Scientist: A tryptophan on a target loop lies against the first and fifth helices of our starting design, a 73-residue minibinder. The target is a HAD domain-containing protein from Microbacterium.

Target sequence: MSTPTITTRQRVLVVLDVDGTISPIPPRDGSGEPVWATPVAEPVLAALHELVSRPGVMLGWVTSWAPGMLQWLVRERLGGRLDGPYLPDEDDWDRGWRARSIVETVADTGVDTVVWIDDMAVRSTLMRGLGRAGLEPAVLVIRPDMYIGVTLQQARHAARFIDAVR

Starting binder: METEKEKLIKLAKEKGKEELIELFDLKDLEEIFAKLKDINIPKDVKKMVKRYGERYGEDRVNRVLYIYLLSLA

Folding the sequences together gives this model.
Amino acid sequence: MSTPTITTRQRVLVVLDVDGTISPIPPRDGSGEPVWATPVAEPVLAALHELVSRPGVMLGWVTSWAPGMLQWLVRERLGGRLDGPYLPDEDDWDRGWRARSIVETVADTGVDTVVWIDDMAVRSTLMRGLGRAGLEPAVLVIRPDMYIGVTLQQARHAARFIDAVR
Amino acid sequence: METEKEKLIKLAKEKGKEELIELFDLKDLEEIFAKLKDINIPKDVKKMVKRYGERYGEDRVNRVLYIYLLSLA
């Protein structure tokens, strides 16, 4: 695709959680089969994949899932989609580890926009951490219902926000 | 019909992780975490078990263990 008059490279970090976000808690399958790591519906996954595949958009995972298990999820449940770096480090034991992981990533990458999609996201904790670090990205927090996970409307909201901050 | 616990036991044996079987019936998070210290699995998996148990309750720890077992080669 040719690049018409758009001259600004937007650097966006989309942050995803697994439990309650990509994989609802608890699963609603009444079939008698335990529904383990069942992701949100295909239209939602496709919308998220399209979003994080845009130029200038990078995905990062902030999750309590172990890195090897996250790699398994991406491969075995997500069809290789939403493959992206695991942001937390081994020292993320304290109460603010999710927000701290994001702040450190913003500092390291210089993104000017953050979209945090996480049923446990706390906007004020993230904004406080960014402020202490002297960082001022545009921030959207989306908190899915943990029993439903990310909805198509929420994925579209993220897309509109990204478009609007250009 | 095979129960969730029976599926877990079979998978643990298939993957050579029989030491996990003693965790599958425990209902007390304190007891689960104490036994977890001596089990030979990666530290980040132990951390996930602890966080998942604390966040969602002890009855969901088996979900983490099942996914871990599935993730093994």

Colleague: That is target W36. Binder helix 5 also meets target W65, M69 and W72, while helix 4 reaches target D19, A66 and W97, among others. Every structure and binding outcome here comes from prediction, with nothing measured. Each trial alters the best design so far, which we call the template.

Scientist: The first trial is L70K, replacing a binder leucine that rests on target W72. What happens?

Colleague: It is predicted to impair binding. Lysine still touches W72 and adds a hydrogen bond involving the backbone, but a charged side chain may suit that aromatic surface less well than leucine.

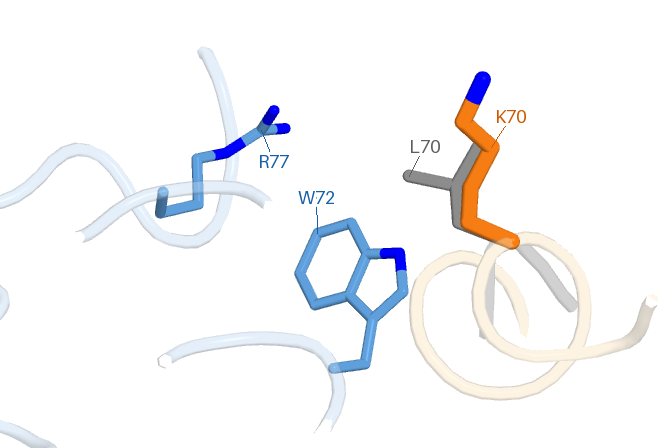
Binder L70K beside target W72 and R77, with the old side chain gray, the new one orange and target residues blue. Here and below, any dashes link polar atoms that lie close in one sampled model; a bond that most other predictions lack is treated as absent in the text.

Scientist: What about K47P with R51Y? In helix 4, K47 grazes target E90 and R51 lies against target W97.

Colleague: The pair is computed to be unfavorable. Proline meets target W93, while tyrosine leaves W97 to touch target S64 and hydrogen-bond to R98. Proline may disturb the helix, though either substitution could be responsible.

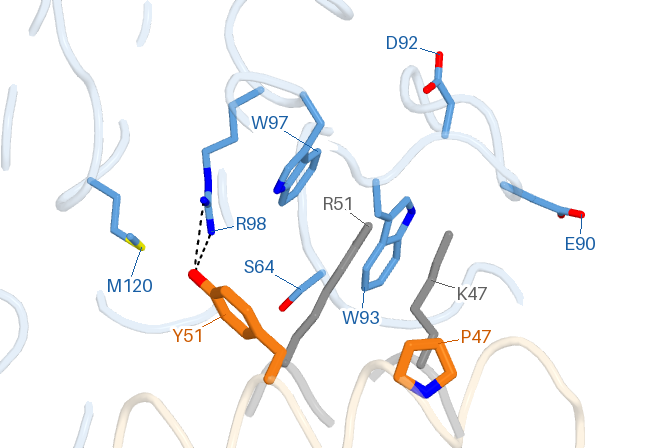
Binder K47P and R51Y near target S64, E90, W93, W97 and R98.

Scientist: And D44S with R63E? D44 sits against target A66 and P67, and R63 against target W36.

Colleague: Together they are predicted to improve binding, and both enter the template. Serine keeps the A66 contact and glutamate stays on W36. Removing a negative charge near target E90 may help, as may reversing the charge at binder position 63, but their effects aren't separated.

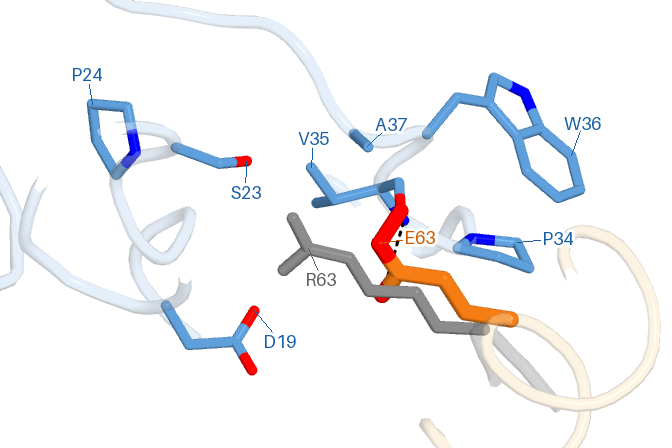
Binder R63E beside target P34, V35, W36 and A37.

Scientist: Next come E4W and S44M. E4, in helix 1, only brushes target E33 and W36, while S44 touches target A66.

Colleague: This is computed to be strongly unfavorable. The binder can't be placed reliably, so its new contacts are unknown. Methionine might crowd the space by A66, although the added tryptophan could also be at fault.

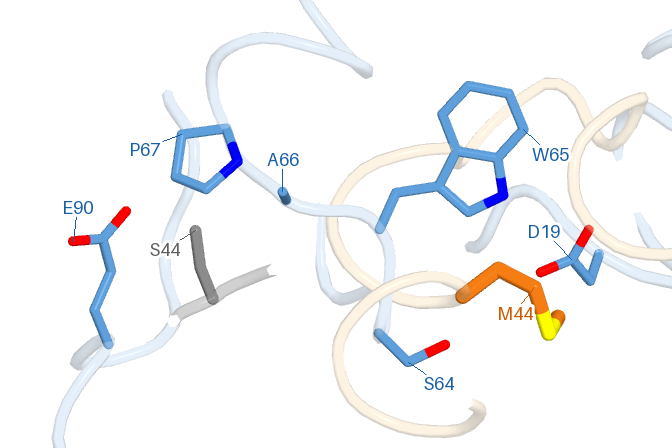
Binder S44M, with the variant laid onto the earlier design's pose, near target W65, A66 and P67.

Scientist: How do R51K and D59G fare? R51 contacts target S64 and W97, and D59, in helix 5, forms a salt bridge with target R28.

Colleague: Predicted binding is about the same, so the template stays. Lysine hydrogen-bonds to S64 but sits near the positive target R98, and glycine gives up the salt bridge. Binder Y52 gains a hydrogen bond to target D19, so gains and losses may cancel.

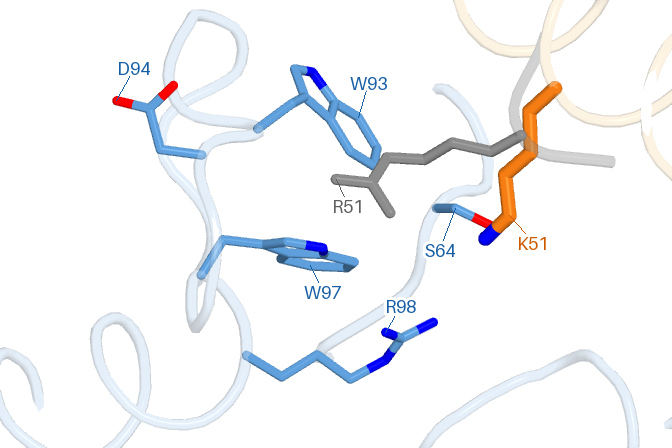
Binder R51K among target S64, W93, W97 and R98.

Scientist: Then K47R with R60S? K47 touches target W93 and hydrogen-bonds to the backbone of target E90 and D92. R60 bonds to the backbone of target P26, close to R28.

Colleague: These are computed to be favorable, and both carry forward. Arginine stays on W93, and serine just skims target W36. Binder Y52 gains hydrogen bonds to target D19 and W65, although binder D59 loses its salt bridge. Relief of repulsion from target R28 is one plausible contribution.

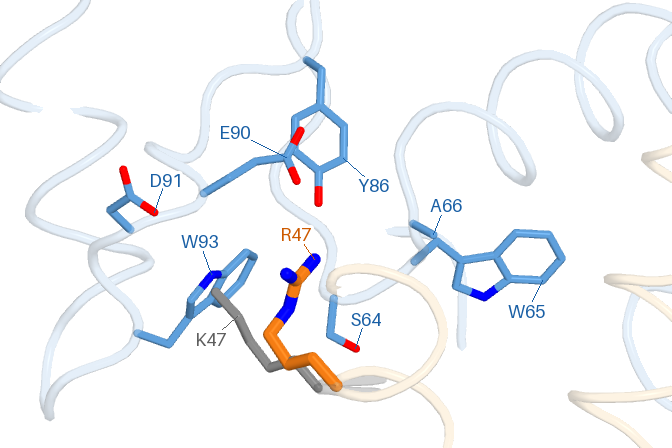
Binder K47R near target E90, D91 and W93.

Scientist: What do E63K and L70K do? These helix 5 positions lie on target W36 and W72, respectively.

Colleague: They are predicted to impair binding severely. Both lysines keep their tryptophan neighbors, but binder R51 loses target W97. L70K alone is already a setback on an earlier template, and restoring positive charge at 63 may add to the cost.

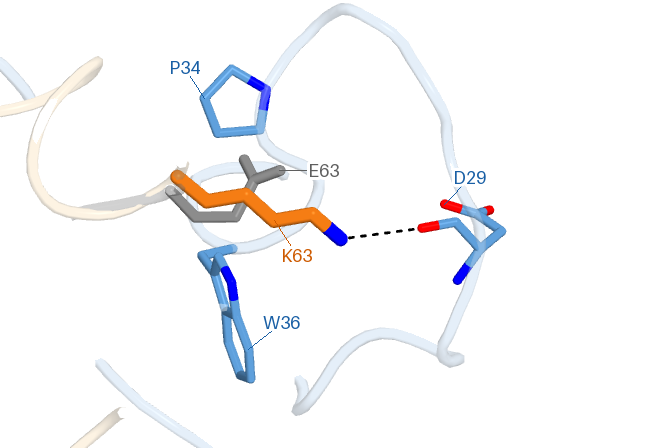
Binder E63K beside target D29, P34 and W36.

Scientist: Consider M48F with V64A. M48 nestles against target W65 and M69, and V64 hardly reaches M69.

Colleague: The computed effect is neutral, and neither is kept. Phenylalanine has the same partners as methionine, while alanine makes no lasting contact. A new salt bridge from binder E63 to target R28 may offset the loss of binder Y52's hydrogen bonds.

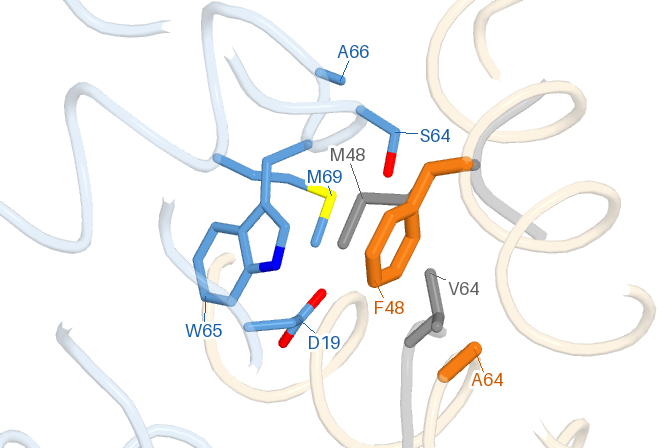
Binder M48F and V64A near target W65 and M69.

Scientist: How about Y52L and Y68M? Y52 hydrogen-bonds to target D19 and W65 and touches W36, while Y68 rests on target M69.

Colleague: That combination is computed to be unfavorable. Methionine retains the M69 contact. Leucine touches target D19 and S64 but has no hydroxyl for hydrogen bonding, which seems the likelier cost.

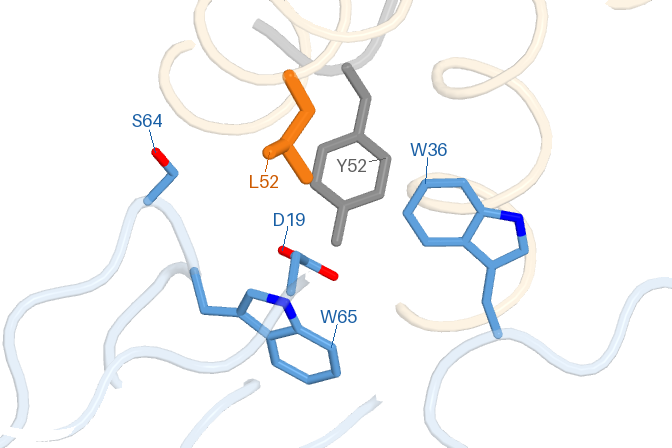
Binder Y52L among target D19, W36, S64 and W65.

Scientist: And R51W with S60W? R51 lies on target W97 near R98, and S60 grazes target W36.

Colleague: The two tryptophans are predicted to impair binding. Binder W60 spreads over target I25, P26 and W36, yet binder W51 only brushes target S64 and R98. Binder R55 also loses its salt bridge to target D119, so the added bulk may displace useful interactions.

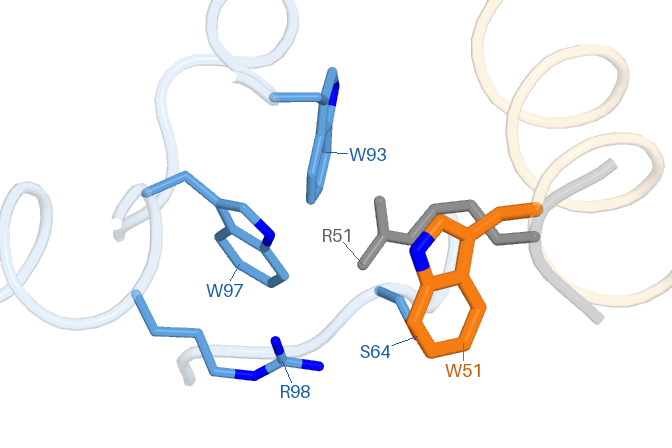
Binder R51W near target S64, W93, W97 and R98.

Scientist: What follows from S44L and S71V? S44 meets target A66, and S71, in helix 5, meets target M69 and W72.

Colleague: They are computed to be highly unfavorable, with no dependable binding arrangement to inspect. Leucine may be too large at 44, or the beta-branched valine may fit its helix poorly.

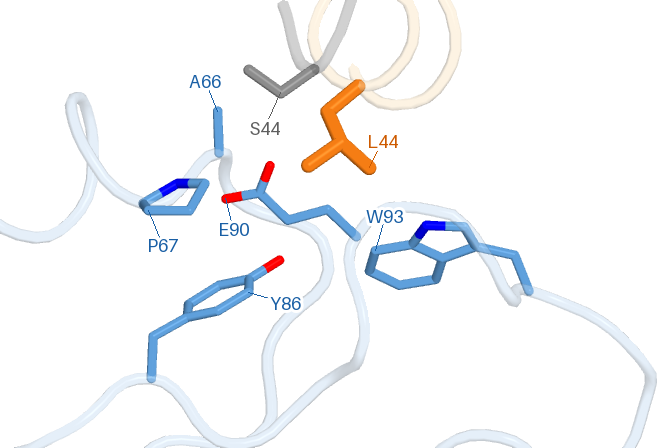
Binder S44L near target A66, P67 and Y86.

Scientist: Take Y56F alone. This helix 4 tyrosine sits against target I25 and W36.

Colleague: It is predicted to improve binding and joins the template. Phenylalanine keeps both partners, and binder I67 gains contact with target A37. Only the hydroxyl is removed, which suggests that this largely nonpolar patch prefers a ring with no polar group to bury.

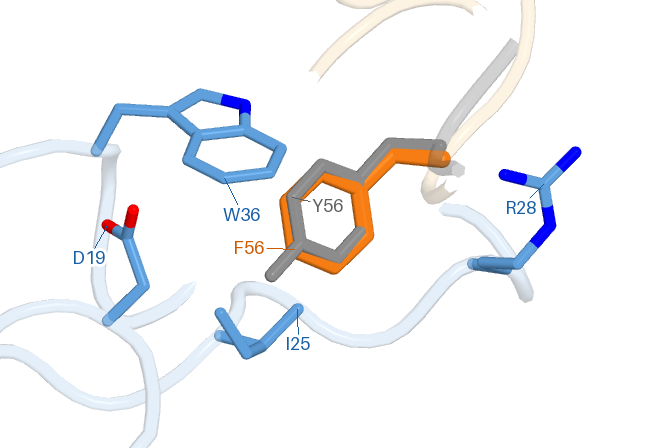
Binder Y56F beside target D19, I25, R28 and W36.

Scientist: What of R47L with F56M? R47 leans on target W93, and F56 on target I25 and W36.

Colleague: This pair is predicted to impair binding greatly. Leucine stays on W93, but methionine trades W36 for target P26, and binder V45 and R55 lose target M69 and M120, respectively. Losing the ring against W36 may matter, though F56M isn't tested alone.

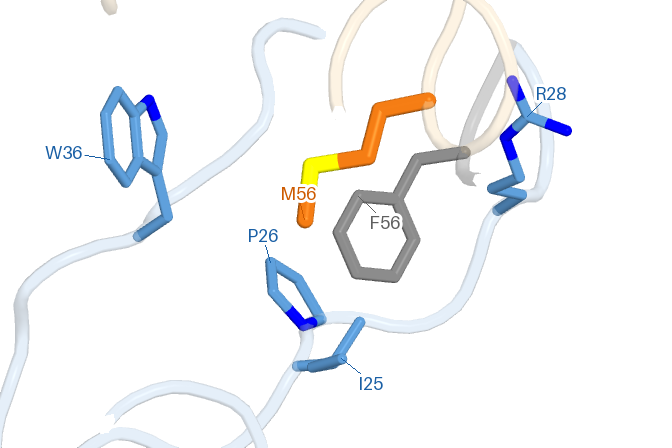
Binder F56M near target I25, P26 and W36.

Scientist: And R47T with R51M, where the arginines cover target W93 and target S64 and W97, respectively?

Colleague: Little changes in the prediction, and the template stands. Threonine touches W93, and methionine reaches S64, W93 and W97. Apparently neither position needs a positive charge.

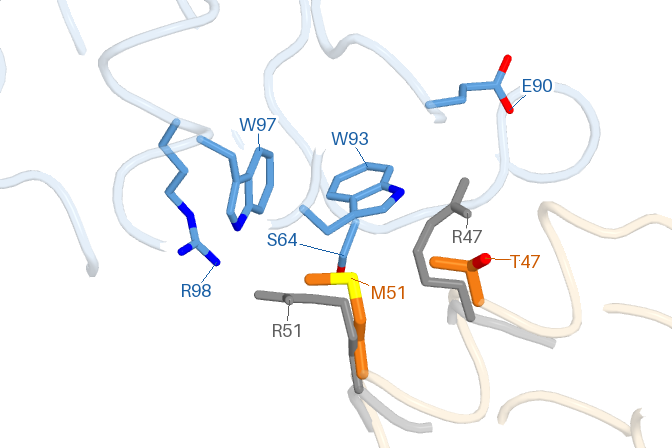
Binder R47T and R51M among target S64, W93 and W97.

Scientist: What does R51I do by itself, starting from those contacts with target S64 and W97?

Colleague: It leaves predicted binding essentially level and isn't adopted. Isoleucine keeps only S64, and binder I67 loses target A37. The W97 contact therefore looks dispensable.

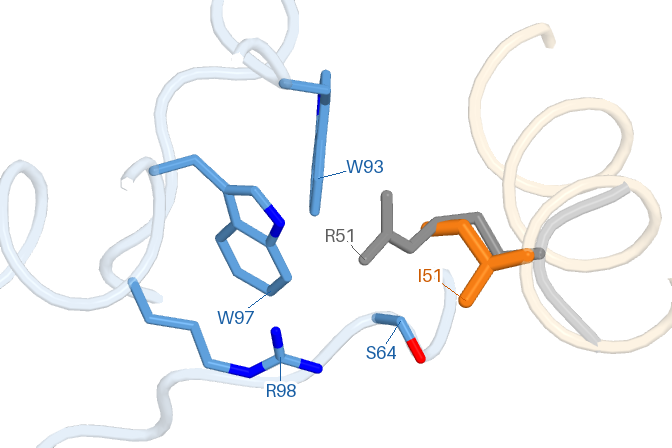
Binder R51I beside target S64 and W97.

Scientist: Now G57P with S60N. G57 lies in a binder loop with no stable target contact, and S60 skims target W36.

Colleague: These are computed to be very unfavorable. Neither new residue holds on to the target, and binder Y52 loses target D19 while binder V45 loses target M69. The effect seems indirect: proline may forbid a backbone shape that glycine allows between helices 4 and 5.

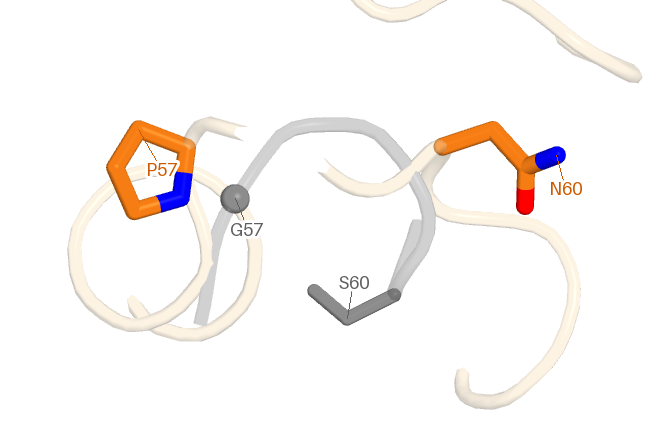
Binder G57P and S60N, with the old binder laid onto the new pose and no target residue close enough to draw.

Scientist: How do S44K and M48L compare? S44 contacts target A66, and M48 contacts target W65 and M69.

Colleague: They are predicted to impair binding sharply. Lysine reaches target S64, A66 and W93 and hydrogen-bonds to Y86, while leucine keeps methionine's partners and adds S64. However, binder Y52 loses its bond to W65, and binder V45 leaves M69. Accommodating the long lysine may shift helix 4, so added contacts need not mean a better fit.

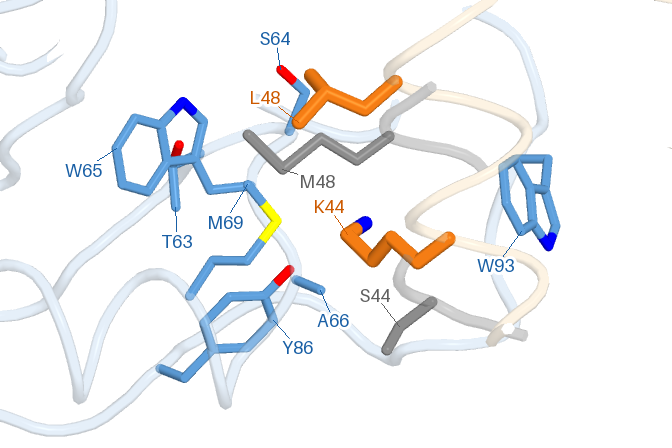
Binder S44K and M48L among target S64, W65, A66, M69, Y86 and W93.

Scientist: And M48I with I67V? Both original residues touch target W65 and M69, and I67 also meets target A37 and W72.

Colleague: The result is computed to be strongly unfavorable, and the binder's placement is too uncertain to read contacts. Branching near the backbone at 48 or shortening the side chain at 67 could spoil their shared hydrophobic patch.

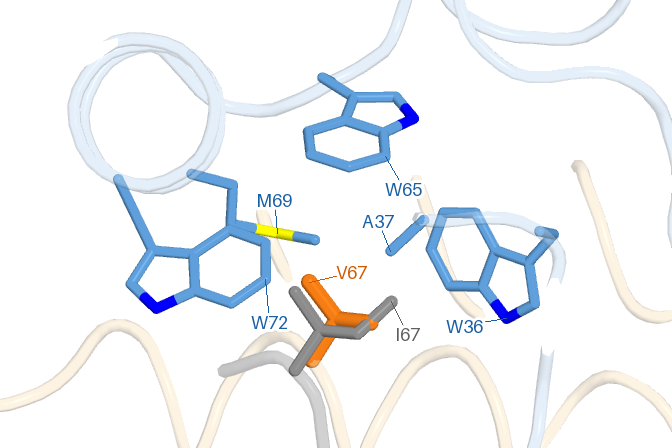
Binder I67V near target W36, A37, W65, M69 and W72.

Scientist: Which design comes out best overall?

Colleague: The template carrying D44S, K47R, Y56F, R60S and R63E. Together these are predicted to improve binding greatly over the start.

Final binder: METEKEKLIKLAKEKGKEELIELFDLKDLEEIFAKLKDINIPKSVKRMVKRYGERFGEDSVNEVLYIYLLSLA

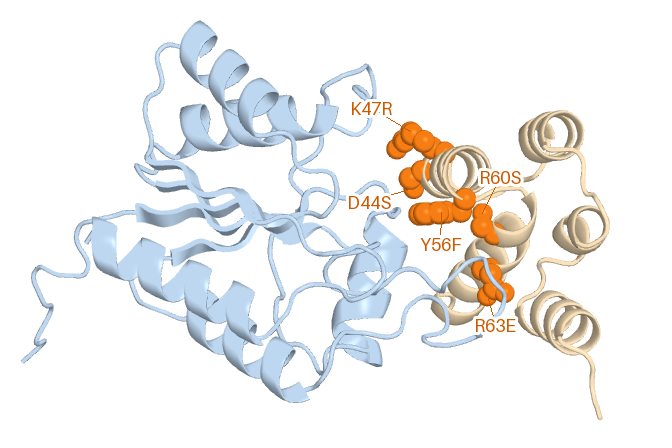
The final complex, with the target pale blue, the binder pale orange and side chains that differ from the start as orange spheres.

Scientist: So what does this target want from a binder?

Colleague: The predictions favor two helices presenting nonpolar side chains to its tryptophan-rich surface. Binder M48 and I67 cover target W65 and M69, and leucine does better than lysine at 70, against target W72. The clearest gain is phenylalanine at 56, against target I25 and W36. Polar anchors appear useful too: binder Y52 hydrogen-bonds to target D19 and W65, and binder R55 pairs with target D119.

Paired substitutions suggest, less firmly, that the binder should have small serines at 44 and 60, glutamate at 63 and glycine at 57. Position 47 accepts arginine or threonine, and 51 tolerates lysine, methionine or isoleucine in place of arginine. With the same caution, the predictions argue against bulk at 44, large rings at 51, proline at 47 or 57, positive charge at 63, and giving up either the tyrosine at 52 or the ring at 56.